Designing a minibinder for the Tegunavirus tail fiber assembly protein

The target is the tail fiber assembly protein from Tegunavirus.

Target sequence: MKTKILKHIKGIKWSHNEDGGAYYKDVNGVDWYQQRNALPEGKIVVVVDSATNLVMVVIDSEPGKISLPVPLLCESVDVYQLECDMTTKKFESSYWNFENGQFVEVIKRNTPEENKTIQSQIIAECNTNIDILRDKVEYNLASDEDKKLLDIIKMYRIAVYDLDMANPTWPIKPF

Starting binder sequence: MSEEQKQIIERLKKLLDEGKISEEEYNRFKRAVENGSSSEIIAVLISLVAVLNDEVLVKLAKRVLS

This is the structural model for those sequences.
């Protein structure tokens, strides 16, 4: 993937709140909004976690739409404006690091043991909800919505049970 | 590609056209359905049901399981 760095704003951190707005400064103490407003439109801008190099945000046209994931998700970020082949569609299809001027596809993972713990917790929660809904069906207290939810939770439980703990894609909890 | 996979992708396209999912979400889910095992396809469908409460996707999930 061919990439040219046009601008690099390094080490942006949250600085202070003023008049109900959050303010941010780069490693040299320069204001983020000043630098953002100076970025040309029409070139891809990426926001990268300074500590991990993980690409957090990609904006393809309007730098003014950038929302910094600081301080809640990242302690500091680097912002790059690039000439490159990366698109928002490609970015959103995977996880990426930006290192040494290049995008590198990565996988964020818990360990298999951490994933087994998460799986066990989800299965236990499913079992409790299934037991309650099944009891409602048995005593003719289940609404049509309860019966649909019972089916959905059963399918969800199967999907979670069958996941590969090395690289799981967790389905969204339906309850 | 199986008939179930085709029907799931057709439903995803309608959801995109209705504005219920983004183009990024559509492309991600379409790729997962095209390349996924039955378990991965079910995980996609259940996630969408959890967010959208779409009865067509529930029916499609049941068919993939059977």
């Amino acid at each position: 993937m061919k990439t040219k760095i046009l601008k690099h704003i390094k080490g942006i951190k949250w600085s202070h709140n003023e008049d109900g707005g959050a303010y941010y400064k780069d490693v040299n103490g320069v204001d983020w909004y000043q630098q953002r407003n100076a970025l040309p439109e029409g070139k891809i801008v990426v926001v990268v976690d300074s500590a991990t190099n993980l690409v957090m945000v990609v904006i393809d046209s309007e730098p003014g739409k950038i929302s910094l994931p600081v301080p809640l998700l990242c302690e500091s970020v680097d912002v790059y404006q690039l000439e490159c082949d990366m698109t928002t569609k490609k970015f959103e299809s995977s996880y990426w690091n930006f290192e040494n001027g290049q995008f590198v596809e990565v996988i964020k993972r818990n360990t298999p043991e951490e994933n087994k713990t998460i799986q066990s917790q989800i299965i236990a929660e499913c079992n409790t909800n299934i037991d309650i809904l099944r009891d409602k069906v048995e005593y003719n207290l289940a609404s049509d919505e309860d019966k649909k939810l019972l089916d959905i939770i059963k399918m969800y439980r199967i999907a979670v049970y069958d996941l590969d703990m090395a690289n799981p894609t967790w389905p969204i909890k339906p309850f | 590609m199986s008939e179930e996979q085709k029907q799931i992708i057709e439903r995803l396209k309608k959801l995109l056209d209705e504005g219920k999912i983004s183009e990024e979400e559509y492309n991600r889910f379409k790729r997962a359905v095209e390349n996924g095992s039955s378990s991965e396809i079910i995980a996609v469908l259940i996630s969408l049901v959890a967010v959208l409460n779409d009865e067509v996707l529930v029916k499609l999930a049941k068919r993939v399981l059977s």

Every structure and every verdict on binding here comes from computation, not from experiment.

1. The first variant carries A50V, in helix 3 of the binder, where the alanine rests against target I172 and P174. The mutation is predicted to be strongly beneficial, and this variant becomes the template, the design on which further mutations are made. Valine meets the same two residues while the binder shifts its position on the target. Its extra methyl groups probably fill the space against this nonpolar loop segment more completely.

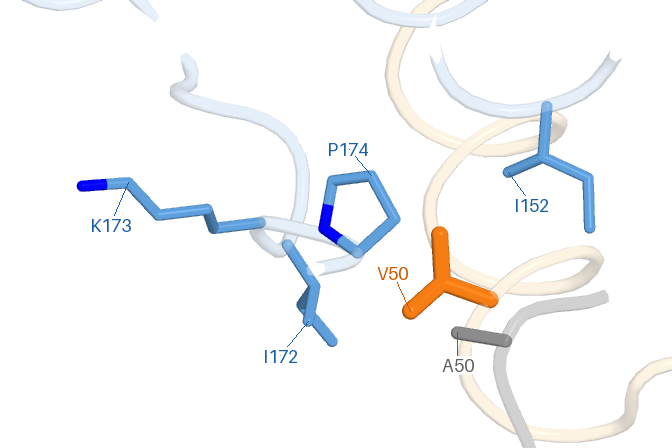
A50V is shown with target I152, I172, K173 and P174, the old side chain in gray, the new one in orange and the target residues in blue. Here and below, any dashes link polar atoms that lie close in one sampled model; some don't hold up in repeat predictions, and the text doesn't count them.

2. I42P/I46V/S47D alters a stretch of helix 3. In the template, I42 lies against target A159, I46 against target M155 and Y156, and S47 both touches target I172 and hydrogen-bonds to its backbone. The combination is predicted to be strongly deleterious and is dropped. The binder can no longer be placed reliably, so there are no new contacts to read. Proline may distort the helix, valine may leave a gap, and aspartate brings a charge where a hydroxyl was, but their effects cannot be separated.

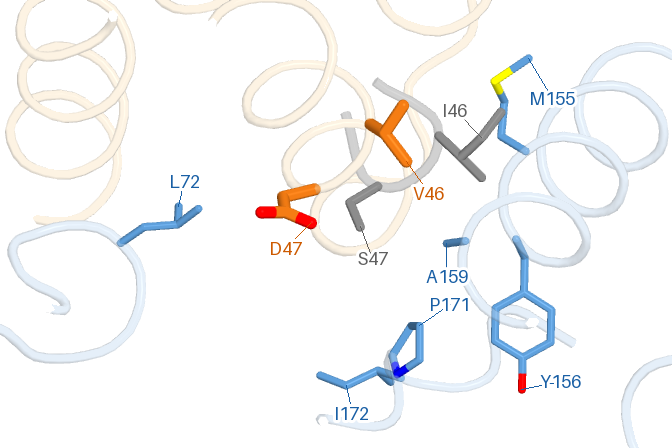
I46V and S47D appear with target M155, Y156, A159, P171 and I172.

3. In E25D/R31K/E40D, all three charges are conserved. E25 and R31, on helix 2, have no consistent partner on the target, while E40, on helix 3, hydrogen-bonds to target T169. Predicted to be beneficial, this variant takes over as the template. D40 keeps the hydrogen bond and now also nestles against T169, D25 grazes target I172, and K31 sits near the like charge of target R109. Elsewhere, binder R28 gains a hydrogen bond to the backbone of target W170, and binder I46 trades target P171 for A159. The shorter acid at position 40 may let the binder sit closer to the loop, though no single mutation can be credited.

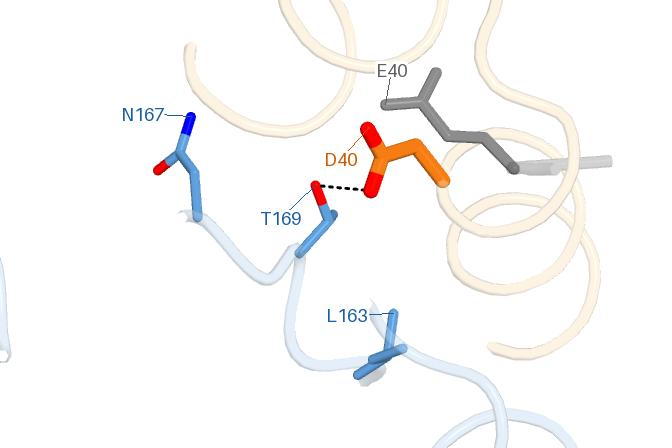
E40D is drawn beside target L163, N167 and T169.

4. R28P replaces the helix 2 arginine that hydrogen-bonds to the backbone of target W170. It is predicted to be deleterious, so the template stands. Proline makes no lasting contact with the target, although binder D25 now leans on target I172. The cost could come from the lost hydrogen bond, from putting proline in a helix, or from both.

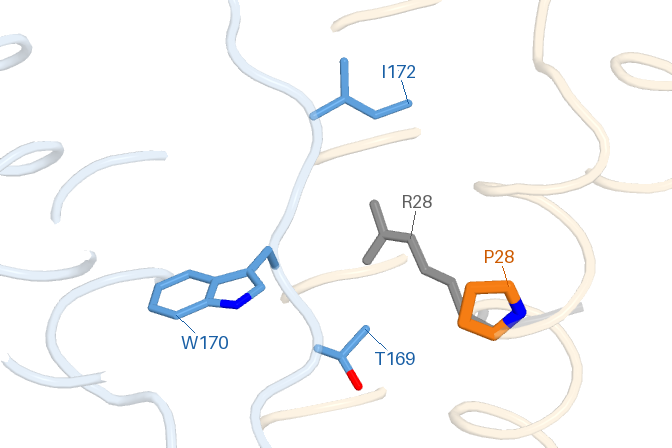
R28P is seen with target T169, W170 and I172.

5. A32E/V50M/L65A spans three binder helices. A32 on helix 2 touches target T169, V50 on helix 3 sits against target I172 and P174, and L65 on helix 4 meets target M155. Together the mutations are predicted to be strongly deleterious, and none is kept. No trustworthy arrangement of the complex emerges. Glutamate and methionine may crowd the target loop while alanine withdraws nonpolar surface from M155, and any of these could be responsible.

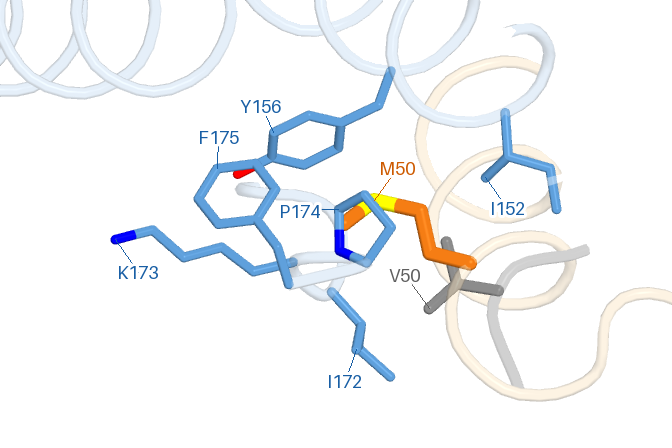
V50M, superposed on the template, is shown among target I152, Y156, I172, P174 and F175.

6. R28M puts a long, flexible, uncharged side chain in place of the arginine that reaches the backbone of target W170. This mutation is predicted to be deleterious and is set aside. Methionine only brushes target T169 and W170. Because it is comfortable in a helix, the result suggests that losing arginine matters in itself, apart from any strain that proline introduces.

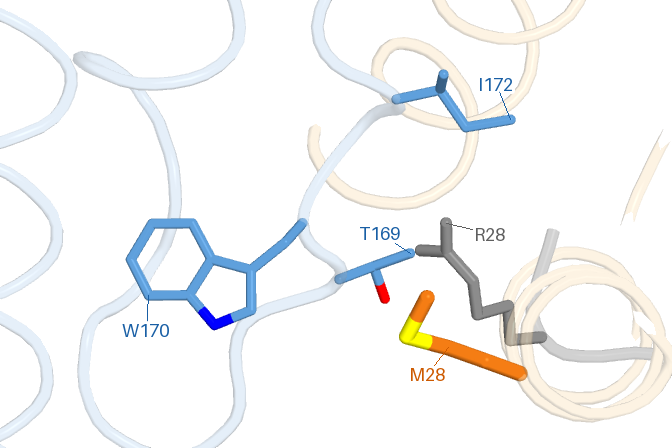
R28M appears alongside target T169, W170 and I172.

7. N53E falls in the binder loop between helices 3 and 4, where asparagine makes glancing contact with target K148 and I152. The change is predicted to be deleterious, and N53 stays. The glutamate does form a salt bridge with K148, so the contacts do not explain the result. In general, an exposed ion pair competes with water and need not bring a net gain.

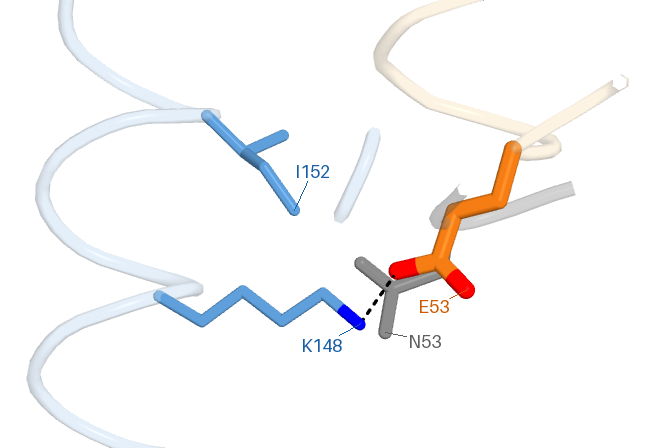
N53E is drawn with target K148 and I152.

8. A43H swaps a methyl group for an imidazole-bearing side chain on helix 3, where the alanine lies against target T169 and P171. Histidine here is predicted to be strongly deleterious, leaving the template unchanged. The binder's placement becomes uncertain. Most likely the helix passes so close to the target loop at this point that a ring has no room.

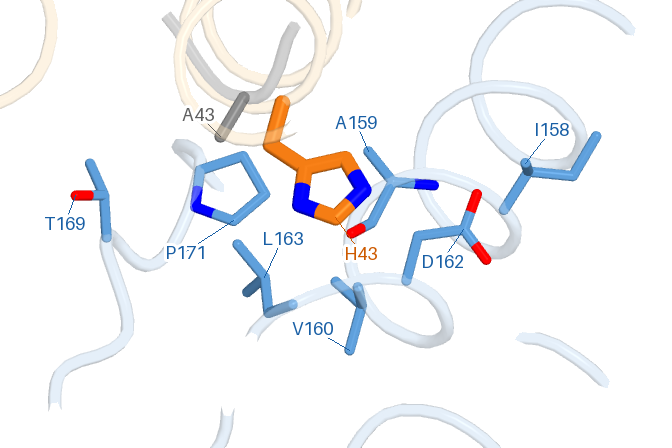
A43H, overlaid on the template, is shown with target A159, D162, L163, T169 and P171.

9. R28T/I46F changes both the arginine bonded to the backbone of target W170 and the isoleucine that contacts M155, Y156 and A159 on the target helix. The pair is predicted to be strongly deleterious and is discarded. The model finds no dependable way to seat the binder. Since the earlier replacements of R28 cost less, an oversized aromatic ring at position 46 is a reasonable suspect, but this variant does not isolate it.

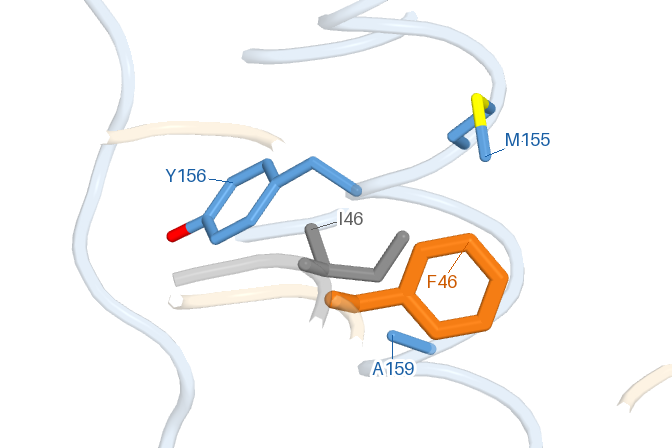
I46F is seen with target M155, Y156 and A159.

10. I21L/A43E combines a mutation at a binder loop residue that just reaches target I172 with one at the alanine facing target T169 and P171. The template is retained, as this variant is predicted to be strongly deleterious. Its binding geometry is too uncertain to interpret. Leucine for isoleucine is chemically mild, whereas glutamate adds both bulk and charge. Crowding at position 43 would agree with the histidine result, though I21L may contribute.

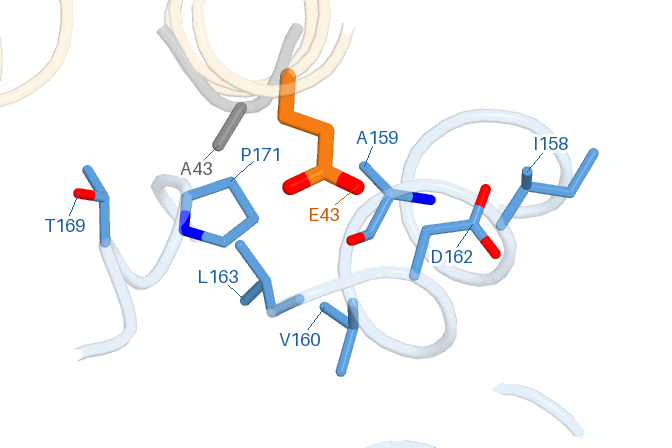
A43E, superposed on the template, appears among target A159, D162, L163, T169 and P171.

11. V50D introduces an acid of roughly the same size as the valine lying against target I172 and P174. On its own, it is predicted to be strongly deleterious, and valine is kept. The complex loses its well-defined arrangement. A carboxylate would probably have to shed water against nonpolar side chains that offer nothing in return. Together with A50V, this points to a need for hydrophobic packing here.

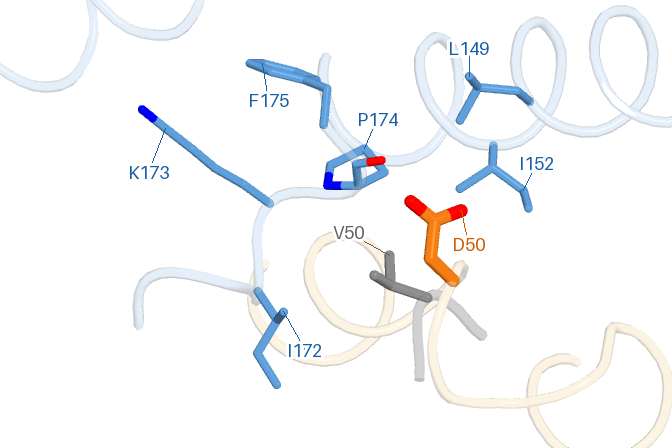
V50D, overlaid on the template, is drawn with target L149, I152, I172, P174 and F175.

12. I21K/A32D places charges at two nonpolar binder positions: I21, which lightly touches target I172, and A32, which rests on target T169. These mutations are predicted to be strongly deleterious and are not carried forward. No reliable complex is obtained. Aspartate is a poor helix former and may fit badly against T169, while lysine might disturb the binder's own packing, so the cause remains open.

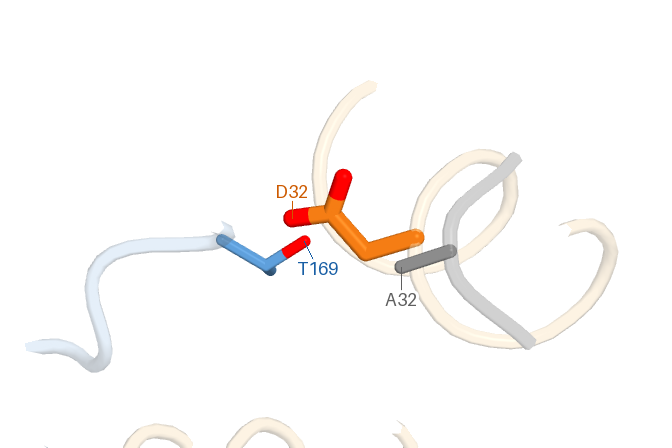
A32D is shown beside target T169, with the variant superposed on the template.

13. R28L offers a branched hydrophobe in place of the arginine that hydrogen-bonds to the backbone of target W170. Leucine is predicted to be deleterious, so arginine remains. The new side chain makes only marginal contact with target I107. It cannot donate a hydrogen bond, and that small nonpolar contact apparently does not compensate.

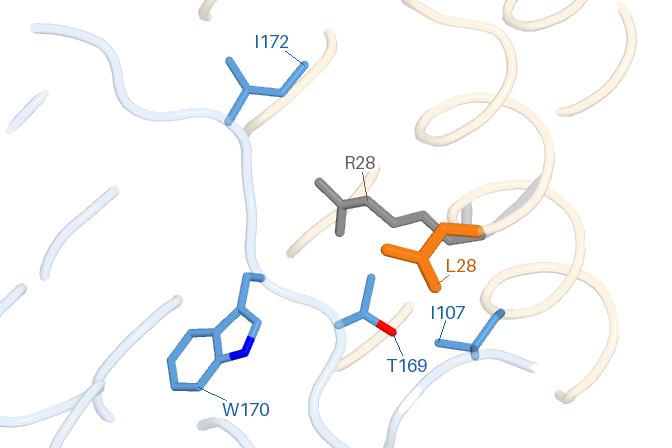
R28L appears with target I107, T169, W170 and I172.

14. R28Y/E55D replaces the binder's link to the backbone of target W170 and shortens the helix 4 glutamate that forms a salt bridge with target K148. The variant is predicted to be deleterious and is not adopted. D55 preserves the salt bridge, but Y28 finds no stable partner. Along helix 2, F29 loses target T169 and I172, and A32 loses T169, while binder I46 picks up target P171 and binder K62 picks up target M155. Helix 2 seems to loosen from the target loop, which would fit the other R28 results, although E55D cannot be cleared.

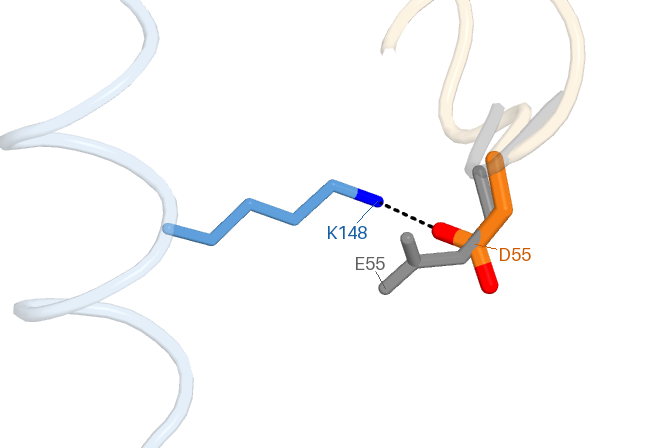
E55D is drawn next to target K148.

15. R28E reverses the charge of the residue bonded to the backbone of target W170. The reversal is predicted to be deleterious, and the template holds. Glutamate merely skims target P168 and T169, and binder I46 loses its contact with target A159. Acidic and nonpolar replacements fare similarly, so the common cause is probably the missing arginine hydrogen bond more than the negative charge.

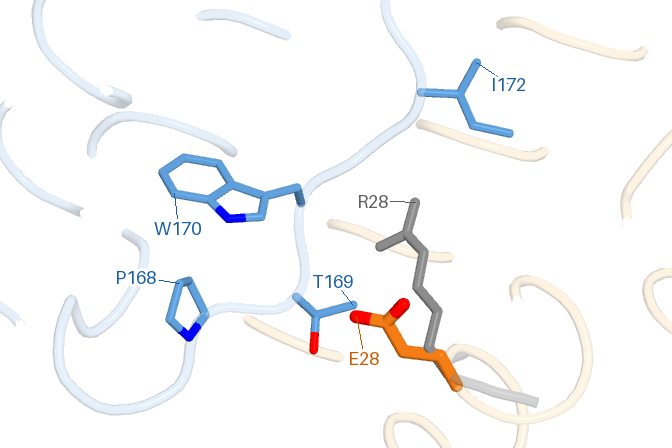
R28E is seen with target P168, T169, W170 and I172.

16. E24V/S39A makes two peripheral positions less polar. E24 on helix 2 has no persistent target contact, and S39 on helix 3 grazes target D162, L163 and D164. This pair is predicted to be beneficial and becomes the template. V24 now rests against target S94, A39 stays in light contact with D162 and L163, and binder D40 adds a hydrogen bond to the backbone of target T169. The gain may come from the valine contact, or from alanine steadying the helix beside D40; neither mutation is tested alone.

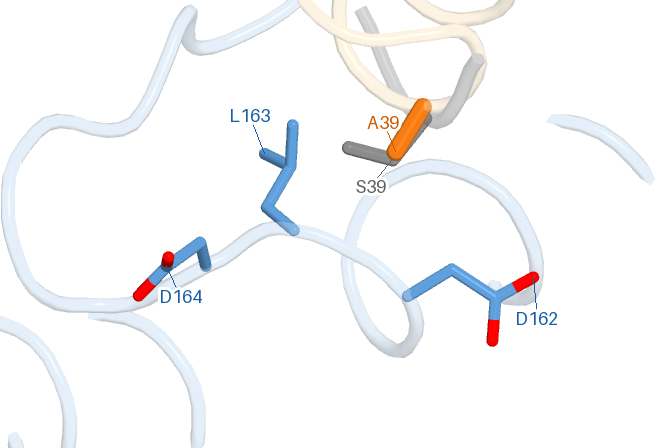
S39A is shown with target D162, L163 and D164.

The best design overall is variant 16, which carries E24V/E25D/R31K/S39A/E40D/A50V. Relative to the starting binder, this set is predicted to be strongly beneficial, and the interface is modelled with confidence.

Final binder sequence: MSEEQKQIIERLKKLLDEGKISEVDYNRFKKAVENGSSADIIAVLISLVVVLNDEVLVKLAKRVLS

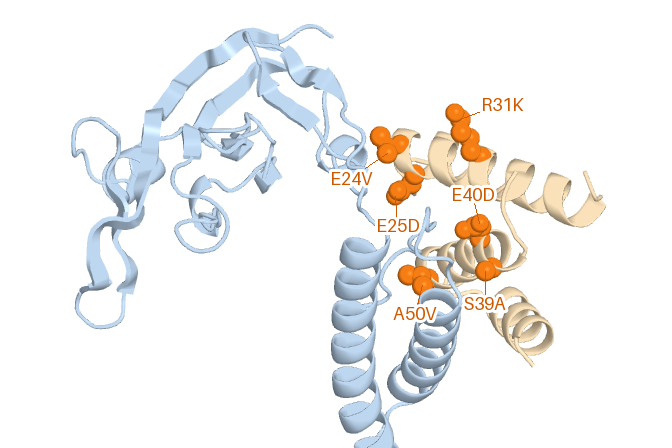
The whole final complex is shown with the target in pale blue, the binder in pale orange and the side chains that differ from the start as orange spheres.

Against this target, the predictions favor a binder that lays a closely fitted nonpolar face across the target helix bearing I152, M155 and Y156 and the target loop from T169 to P174. Binder helix 3 carries the center. Position 50 is best served by a compact hydrophobe, with valine far ahead of alanine or aspartate, and position 43 by a small residue such as alanine against target P171. Aliphatic side chains at binder I46, V49 and L65 cover the target helix, and binder K62 pairs with target D151, though none of these is probed by a single mutation.

Around that center, the predictions favor polar side chains that reach the backbone of the target loop: arginine at binder position 28 for W170, aspartate at 40 for T169 and serine at 47 for I172. The evidence is clearest for R28, since every variant replacing it does worse. Binder F29 and A32 add nonpolar contact with the same loop, and V24 and A39 are favored as a pair. The predictions argue against an acid at position 50, bulk at 43, giving up the arginine at 28, and assuming that an added salt bridge, such as that from position 53 to target K148, will help.